# Editing an antibody Fv against a SPOR domain-containing protein

The starting design was an antibody Fv, set against a SPOR domain-containing protein from an unclassified Azospirillum. Every structure and binding effect described here was computed, not measured.

Target: RAAPAATPAPTPAVVGGSGGWRVQLASVRSEGEAAAEWRRLAGRHSDALGGLSMHVAKVDLGPKGVFYRVQGAGADEARAKSVCAQLRAQNVGCVVVRP

Starting design: VH: EVQLQESGPSLVKPSQTLSLTCSVTGDSIRRHAYSWIRKFPGNKLEYMGYISSSGMTAYHPSLKSRISITRDTSKNQHYLQLSSVTTEDTATYYCANAALDYWGEGTLVTVSA VL: DIVLTQSPATLSVTPGDSVSLSCRASQSVLKFLHWYQQKSHESPRLLIKYISTLESGIPSRFSGSGSGTDFTLSINSVETEDFGMYFCQQGFDYIYTFGGGTKLEIK

Predicted starting complex, target first:
Amino acid sequence: RAAPAATPAPTPAVVGGSGGWRVQLASVRSEGEAAAEWRRLAGRHSDALGGLSMHVAKVDLGPKGVFYRVQGAGADEARAKSVCAQLRAQNVGCVVVRP
Amino acid sequence: EVQLQESGPSLVKPSQTLSLTCSVTGDSIRRHAYSWIRKFPGNKLEYMGYISSSGMTAYHPSLKSRISITRDTSKNQHYLQLSSVTTEDTATYYCANAALDYWGEGTLVTVSA
Amino acid sequence: DIVLTQSPATLSVTPGDSVSLSCRASQSVLKFLHWYQQKSHESPRLLIKYISTLESGIPSRFSGSGSGTDFTLSINSVETEDFGMYFCQQGFDYIYTFGGGTKLEIK
Repeated sequence: RAAPAATPAPTPAVVGGSGGWRVQLASVRSEGEAAAEWRRLAGRHSDALGGLSMHVAKVDLGPKGVFYRVQGAGADEARAKSVCAQLRAQNVGCVVVRP
Repeated sequence: EVQLQESGPSLVKPSQTLSLTCSVTGDSIRRHAYSWIRKFPGNKLEYMGYISSSGMTAYHPSLKSRISITRDTSKNQHYLQLSSVTTEDTATYYCANAALDYWGEGTLVTVSA
Repeated sequence: DIVLTQSPATLSVTPGDSVSLSCRASQSVLKFLHWYQQKSHESPRLLIKYISTLESGIPSRFSGSGSGTDFTLSINSVETEDFGMYFCQQGFDYIYTFGGGTKLEIK
């Protein structure tokens, strides 16, 4: 018996449950830059990043200053790896982030 | 057209730090990620790591304690440093873009007393 | 690390022969399997990306096939310029790995 055609479920907000893997795409100097960079990358790479949500991680690196890590959230491990593999093949840096 | 060129010393003594430069033309290193790869005698290729367009790095775990990839965006160059080298680090070193579709010419580095 | 095993290690052929080179991955790499050619004293050159997509400027006599863990590079009617090393490379895992290579040489 054929399964009904899958309708993509809305991606739930990531709140530390299953699918807590992320992909890190950039590290920038302000929240405004982080949001802009996410919009640029998610728009240009919608095949890879569609369904992931923006997550910005603020990191204080002491003498180097404060950075805002631009991340796509809401993936499981397999999705995060596949997203990074696809982006890196297009010359876009990407690091898988464990939950 | 993107072009990459490695430069640096061809001979390094054991325990020293190997330092190489990759000069990029035809692209800005602010836009794309770049990688270092080495080829050992016997044709074994090893991916060493990369530096992203924002300056974030990722390294092969076996090299993590010894490797550093950095960049100077004003010179459009990125750099490989590998500390505490042994004769087993003798290889041809290549820089490439992250997609590995553009490679430098490679530079042979011999580690010998 | 994902191990890529290439076979045969050496393939001796006459120009005009058609050949296939094998690459087997120790685990699935999905579609992220790429093929490179390296001639003596040259840098690796990307031939095929994503299993079967021919890179711009690569002759149509090259083709790729396979899925998951088993992959093949085929060359229809080998030309003298094709002799050299061929490597597969996986771009799926955090750490890219390469196969040990197949040497294509003149018989």

Residues are numbered sequentially along each chain, without an antibody numbering scheme.

The Fv sat across a target helix, the loop after it and the neighboring strands. Light-chain Phe32, Tyr50 and Phe92 lay along the helix, whose Arg88 met heavy-chain Tyr47 and Tyr50 and light-chain Tyr94 and Tyr96. Heavy-chain CDR-H1 and CDR-H3 surrounded target Asn91 in the loop, while heavy-chain Ser54 reached a strand at target Ala26 and Ser27. This design was the first baseline.

## 1. Light-chain Tyr96

Changing light-chain tyrosine 96 to valine improved predicted target engagement. The CDR-L3 tyrosine had packed against target Arg88, whereas valine made no lasting contact. Arg88 traded its hydrogen bonds with heavy-chain Tyr47 and light-chain Tyr94 for backbone bonds with heavy-chain Ala99 and light-chain Gly91 and Asp93. In this setting, the smaller side chain may have let the arginine settle differently. The mutant became the baseline.

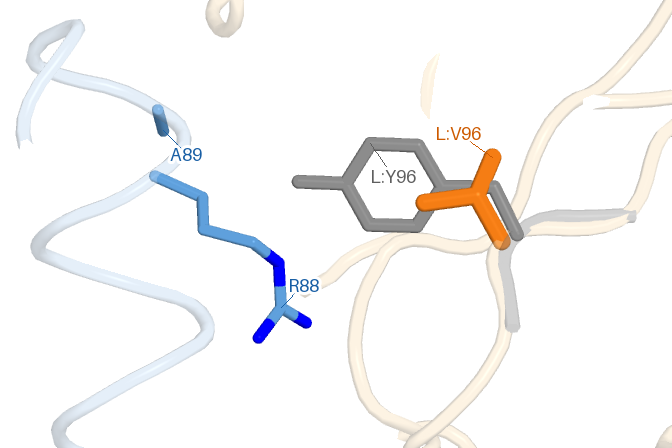
Light-chain tyrosine 96 to valine beside target Arg88 and Ala89, with the old side chain gray, the new one orange and target residues blue. Throughout, dashed lines are the polar contacts of just the one model drawn; only those that persist from model to model count as bonds in the text.

## 2. Heavy-chain Ala99

Compared with the baseline, the mutant carrying heavy-chain alanine 99 to leucine showed a large loss of predicted affinity. In CDR-H3, the alanine had touched target Ala89 and hydrogen-bonded through its backbone to Arg88 and Asn91. The mutant could not be placed reliably, suggesting that so close an approach left no room for leucine.

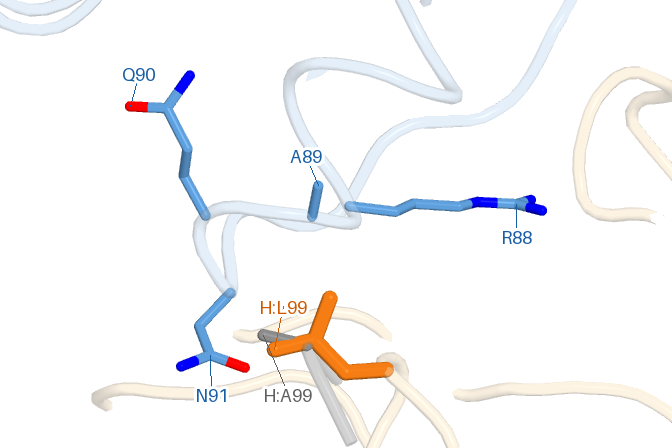
Heavy-chain alanine 99 to leucine near target Arg88, Ala89 and Asn91.

## 3. Light-chain Phe32

With light-chain phenylalanine 32 changed to serine, the Fv ended up a much weaker predicted binder. The CDR-L1 ring had covered target Ser82, Ala85 and Gln86, and without it no dependable complex emerged. Serine was probably too small and polar to cover that helix face.

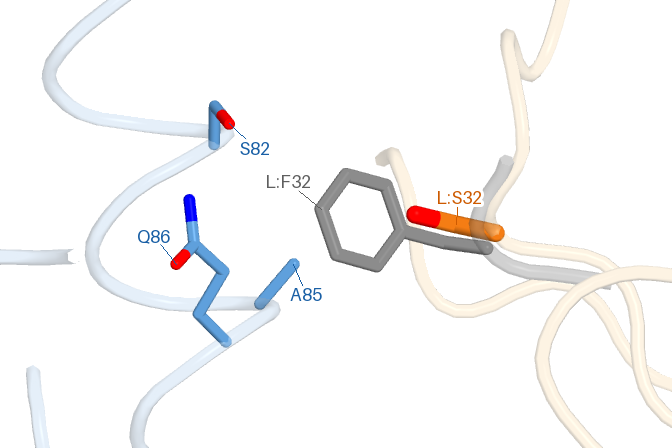
Light-chain phenylalanine 32 to serine, overlaid on the baseline pose near target Ser82, Ala85 and Gln86.

## 4. Heavy-chain Ser54 and light-chain Phe92

For heavy-chain serine 54 to aspartate together with light-chain phenylalanine 92 to lysine, the computed verdict was strongly unfavorable. The serine had touched target Ala26 and bonded to the Ser27 backbone, while the phenylalanine had rested on target Lys81 and Ser82. The mutant's placement was uncertain. Aspartate might have been costly to bury, or lysine repelled by Lys81, but the effects could not be separated.

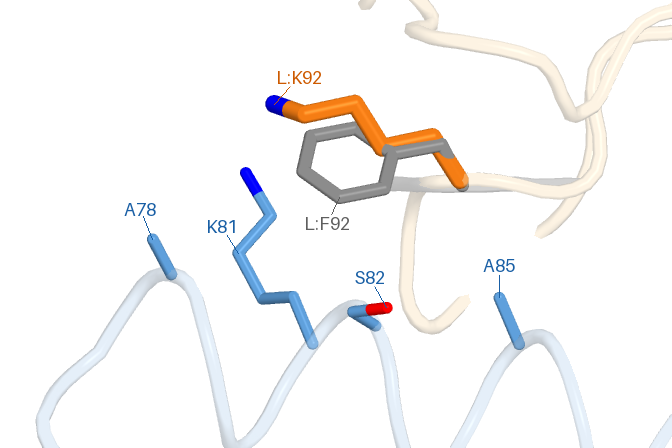
Light-chain phenylalanine 92 to lysine, overlaid on the baseline pose near target Lys81, Ser82 and Ala85.

## 5. Heavy-chain Ala33 and light-chain Phe92

Owing to heavy-chain alanine 33 to valine plus light-chain phenylalanine 92 to tyrosine, the modelled complex weakened sharply. Ala33 had shared a backbone hydrogen bond with target Asn91, and Phe92 had lain against the helix. No trustworthy arrangement was found. Either valine's branching or tyrosine's hydroxyl could have disturbed a close fit.

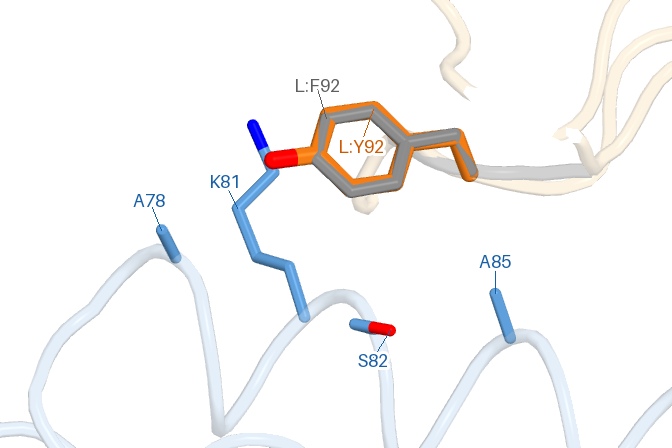
Light-chain phenylalanine 92 to tyrosine near target Ala78, Lys81, Ser82 and Ala85.

## 6. Heavy-chain Met56

Heavy-chain methionine 56 was changed to serine, and predicted binding declined steeply. From CDR-H2, methionine had spread over target Gln24, Leu25, Gly93 and Val95. The mutant had no well-defined pose, plausibly because serine could not fill the space across those strands.

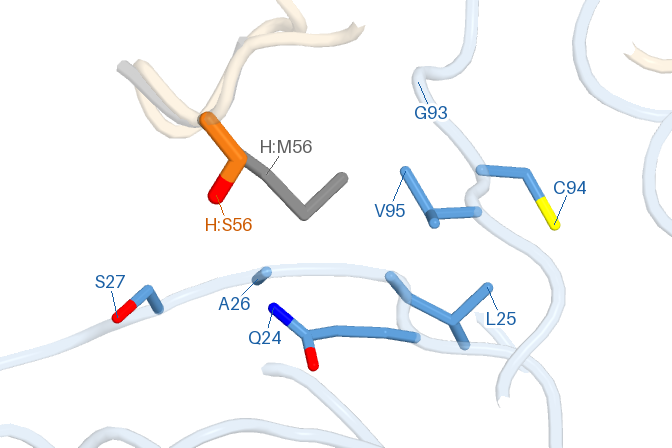
Heavy-chain methionine 56 to serine, overlaid on the baseline pose near target Gln24, Leu25, Gly93 and Val95.

## 7. Heavy-chain Asn97

The effect of heavy-chain asparagine 97 to threonine was reduced engagement in the prediction. The CDR-H3 asparagine had both packed against and hydrogen-bonded to target Asn91, which threonine only grazed. Its shorter polar side chain apparently lacked the amide's reach.

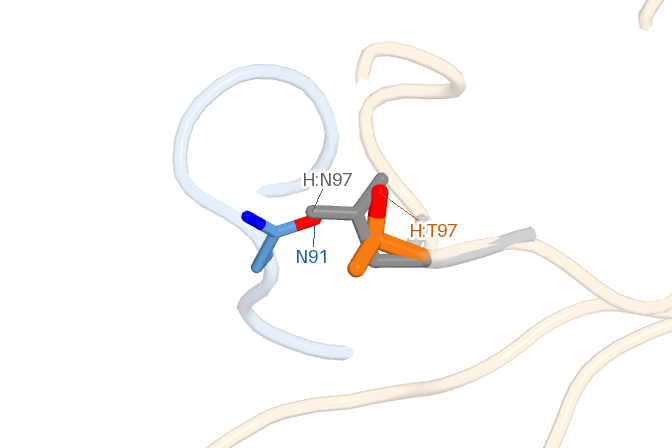
Heavy-chain asparagine 97 to threonine beside target Asn91.

## 8. Heavy-chain Met56

Relative to the baseline, the mutant with heavy-chain methionine 56 to tryptophan lost predicted affinity. Tryptophan kept target Gln24 and Val95 and reached Ser27, but gave up Leu25 and Gly93. Light-chain Phe92 also left target Ser82, and light-chain Tyr94 left Glu77 and Lys81. Taken with the serine mutant, this suggested a need for both bulk and flexibility.

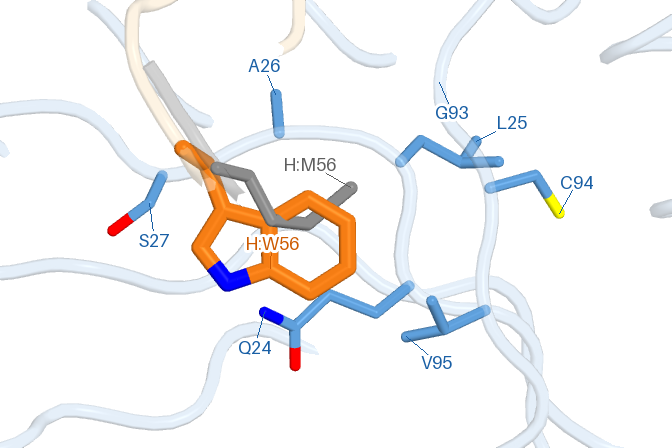
Heavy-chain methionine 56 to tryptophan among target Gln24, Leu25, Ser27, Gly93 and Val95.

## 9. Light-chain Asp93

Swapping light-chain aspartate 93 to tyrosine left a far weaker binder in the model. The CDR-L3 aspartate had formed a salt bridge with target Lys81 and a backbone hydrogen bond to Arg88. The mutant could not be positioned with confidence. Losing an acid beside these basic residues was one likely cost.

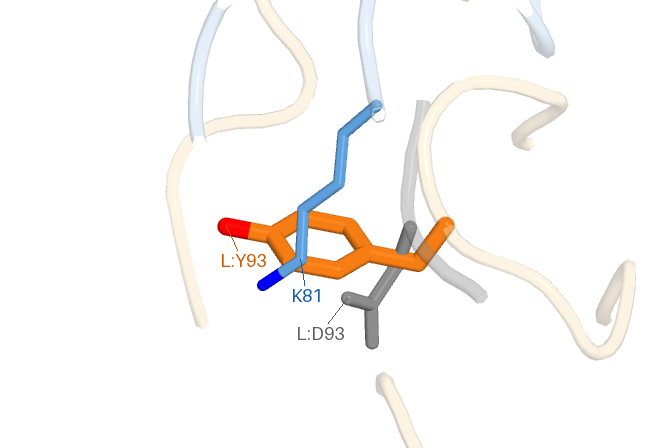
Light-chain aspartate 93 to tyrosine near target Lys81.

## 10. Heavy-chain Ala98

For heavy-chain alanine 98 to leucine, the computed verdict was strongly favorable. Alanine had contacted only target Asn91. Leucine kept that packing and backbone hydrogen bond while extending to Arg88 and Val92, and light-chain Tyr50 gained contact with target Ala89. Heavy-chain His32 and Ala33 let go of Asn91, and heavy-chain Ala99 lost its bond to Arg88. Filling space between helix and loop seemingly outweighed those losses. This mutant, retaining light-chain Val96, became the baseline.

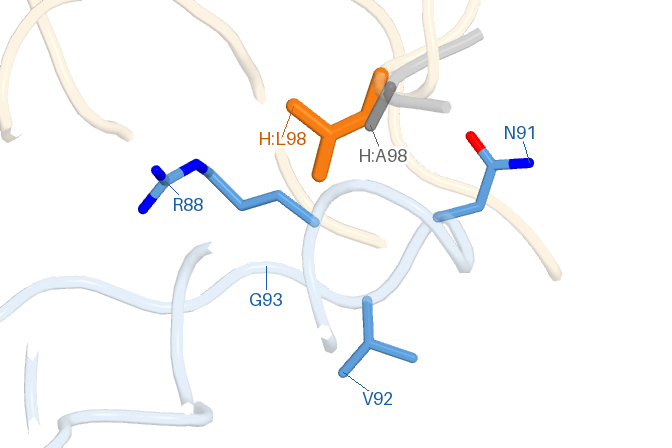
Heavy-chain alanine 98 to leucine near target Arg88, Asn91, Val92 and Gly93.

## 11. Light-chain Tyr94

With light-chain tyrosine 94 to leucine, the predicted complex weakened greatly. The CDR-L3 tyrosine had hydrogen-bonded to target Glu77 and packed on target Lys81 and Val96, whereas leucine merely brushed Arg88 and Cys94. Contacts regained at target Asn91 did not compensate. A purely nonpolar side chain seemed ill suited to these charged surroundings.

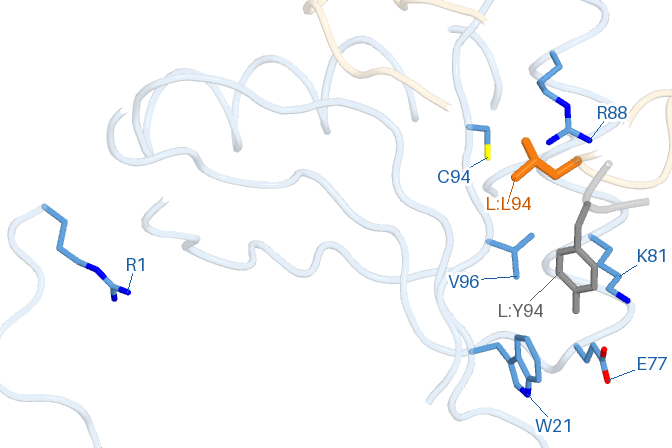
Light-chain tyrosine 94 to leucine among target Glu77, Lys81, Arg88, Cys94 and Val96.

## 12. Heavy-chain Ala58

Heavy-chain alanine 58 was changed to leucine, and computed binding declined. Both residues only skimmed target Val95, so the added bulk in CDR-H2 gained nothing locally. Heavy-chain His32 and Ala33 returned to target Asn91, but light-chain Asp93 and Tyr94 lost target Lys81. The effect may have come from a shift across the interface.

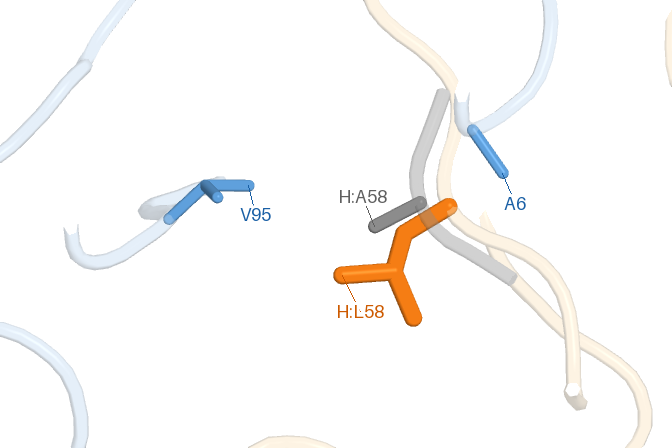
Heavy-chain alanine 58 to leucine near target Ala6 and Val95.

## 13. Heavy-chain Leu98

Changing heavy-chain leucine 98 to isoleucine reduced modelled engagement. Isoleucine still packed against target Arg88 and Asn91, but lost Val92 and the backbone hydrogen bond to Asn91. Since the two residues are the same size, branching next to the backbone probably spoiled the fit.

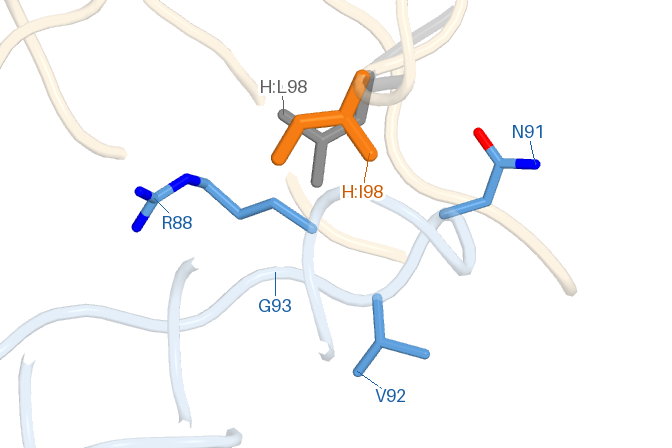
Heavy-chain leucine 98 to isoleucine near target Arg88, Asn91 and Val92.

## 14. Heavy-chain Ser54

Against the baseline, heavy-chain serine 54 to threonine brought a loss of predicted affinity. Threonine preserved the packing on target Ala26 and the bond to the Ser27 backbone, so local contacts did not explain the result. Farther away, heavy-chain Leu98 lost target Val92, and light-chain Asp93 and Tyr94 lost target Lys81, although heavy-chain His32 regained target Asn91.

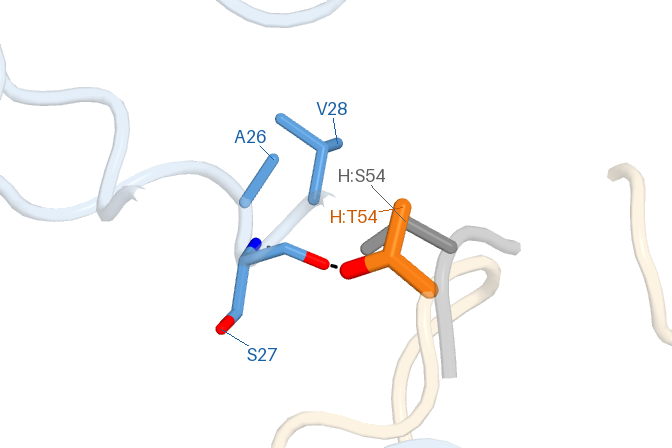
Heavy-chain serine 54 to threonine beside target Ala26, Ser27 and Val28.

## 15. Light-chain Asp93

After light-chain aspartate 93 to glycine, the Fv was expected to bind much more weakly. The edit removed the side chain that had paired with target Lys81, and no credible pose remained. Both bulky tyrosine and tiny glycine had now fared badly, pointing to aspartate's charge or its influence on the loop's shape.

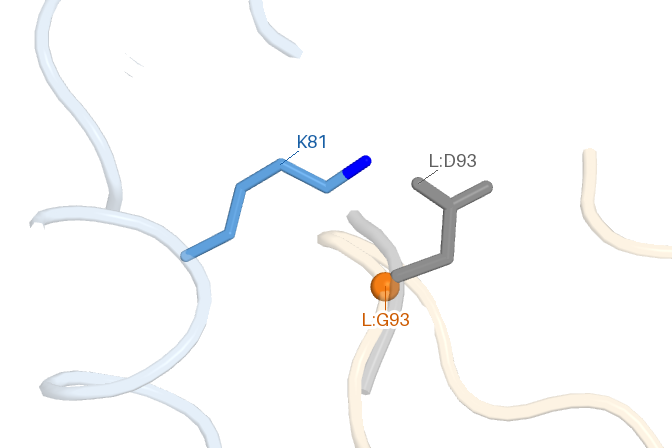
Light-chain aspartate 93 to glycine, overlaid on the baseline pose near target Lys81.

## 16. Light-chain Tyr94 and Val96

For light-chain tyrosine 94 to aspartate combined with light-chain valine 96 to tyrosine, the predicted verdict was favorable. In place of the old contacts with target Glu77 and Lys81, Asp94 formed a salt bridge with Arg88, packed against target Val95 and Val96, and bonded to the latter's backbone. Light-chain Tyr96 packed on Arg88, where valine had made no stable contact.

Heavy-chain Tyr50 also gained target Arg88, and heavy-chain His32 and Ala33 regained Asn91. Light-chain Asp93 lost its salt bridge, and heavy-chain Leu98 lost target Val92. An acid and a ring plausibly suited the arginine together, but neither edit could be credited alone. Both were kept.

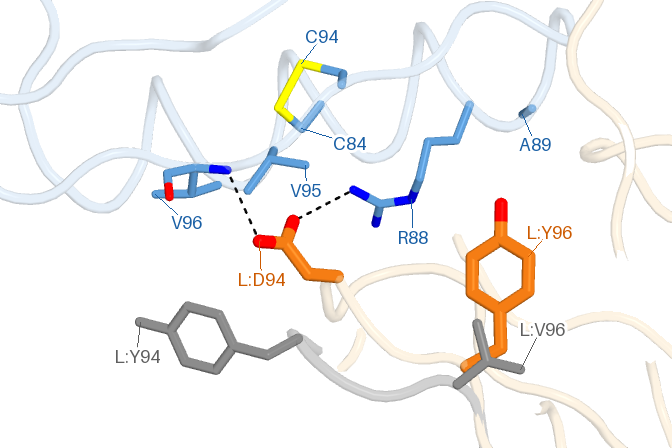
Light-chain tyrosine 94 to aspartate and valine 96 to tyrosine, with the old binder overlaid on the new pose near target Arg88, Cys94, Val95 and Val96.

## The final design

The last mutant was the best overall, with a confidently modelled interface and far better predicted binding than the start. Because light-chain Tyr96 had returned, only heavy-chain Leu98 and light-chain Asp94 differed from the starting design.

Final design: VH: EVQLQESGPSLVKPSQTLSLTCSVTGDSIRRHAYSWIRKFPGNKLEYMGYISSSGMTAYHPSLKSRISITRDTSKNQHYLQLSSVTTEDTATYYCANLALDYWGEGTLVTVSA VL: DIVLTQSPATLSVTPGDSVSLSCRASQSVLKFLHWYQQKSHESPRLLIKYISTLESGIPSRFSGSGSGTDFTLSINSVETEDFGMYFCQQGFDDIYTFGGGTKLEIK

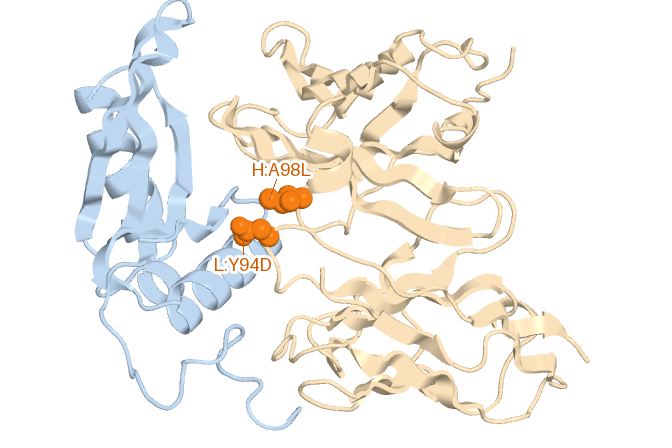
The whole final complex, with the target pale blue, the binder pale orange and side chains that differ from the start as orange spheres.

## What this target wants from a binder

The predictions favored an interface centered on target Arg88 and Asn91. Around Arg88, they favored CDR-L3 backbone hydrogen bonds and light-chain Asp94 paired with Tyr96, although valine had been preferred at 96 while 94 was tyrosine. Around Asn91, they favored an amide at heavy-chain 97, leucine at 98 and a small alanine at 99.

On the flanks, they favored an aromatic ring at light-chain 32 against the helix, and flexible methionine at heavy-chain 56 and serine at 54 against the strands. Light-chain Asp93 was worth keeping, even though its salt bridge was absent at the end. Heavy-chain Ala33 and light-chain Phe92 were changed only in paired edits, leaving their individual needs unresolved.

The predictions argued against extra bulk at heavy-chain 58 and 99, branching near the backbone at heavy-chain 54, 97 and 98, and leucine at light-chain 94. They also disfavored shrinking light-chain Phe32 or heavy-chain Met56 to serine, or replacing that methionine with rigid tryptophan.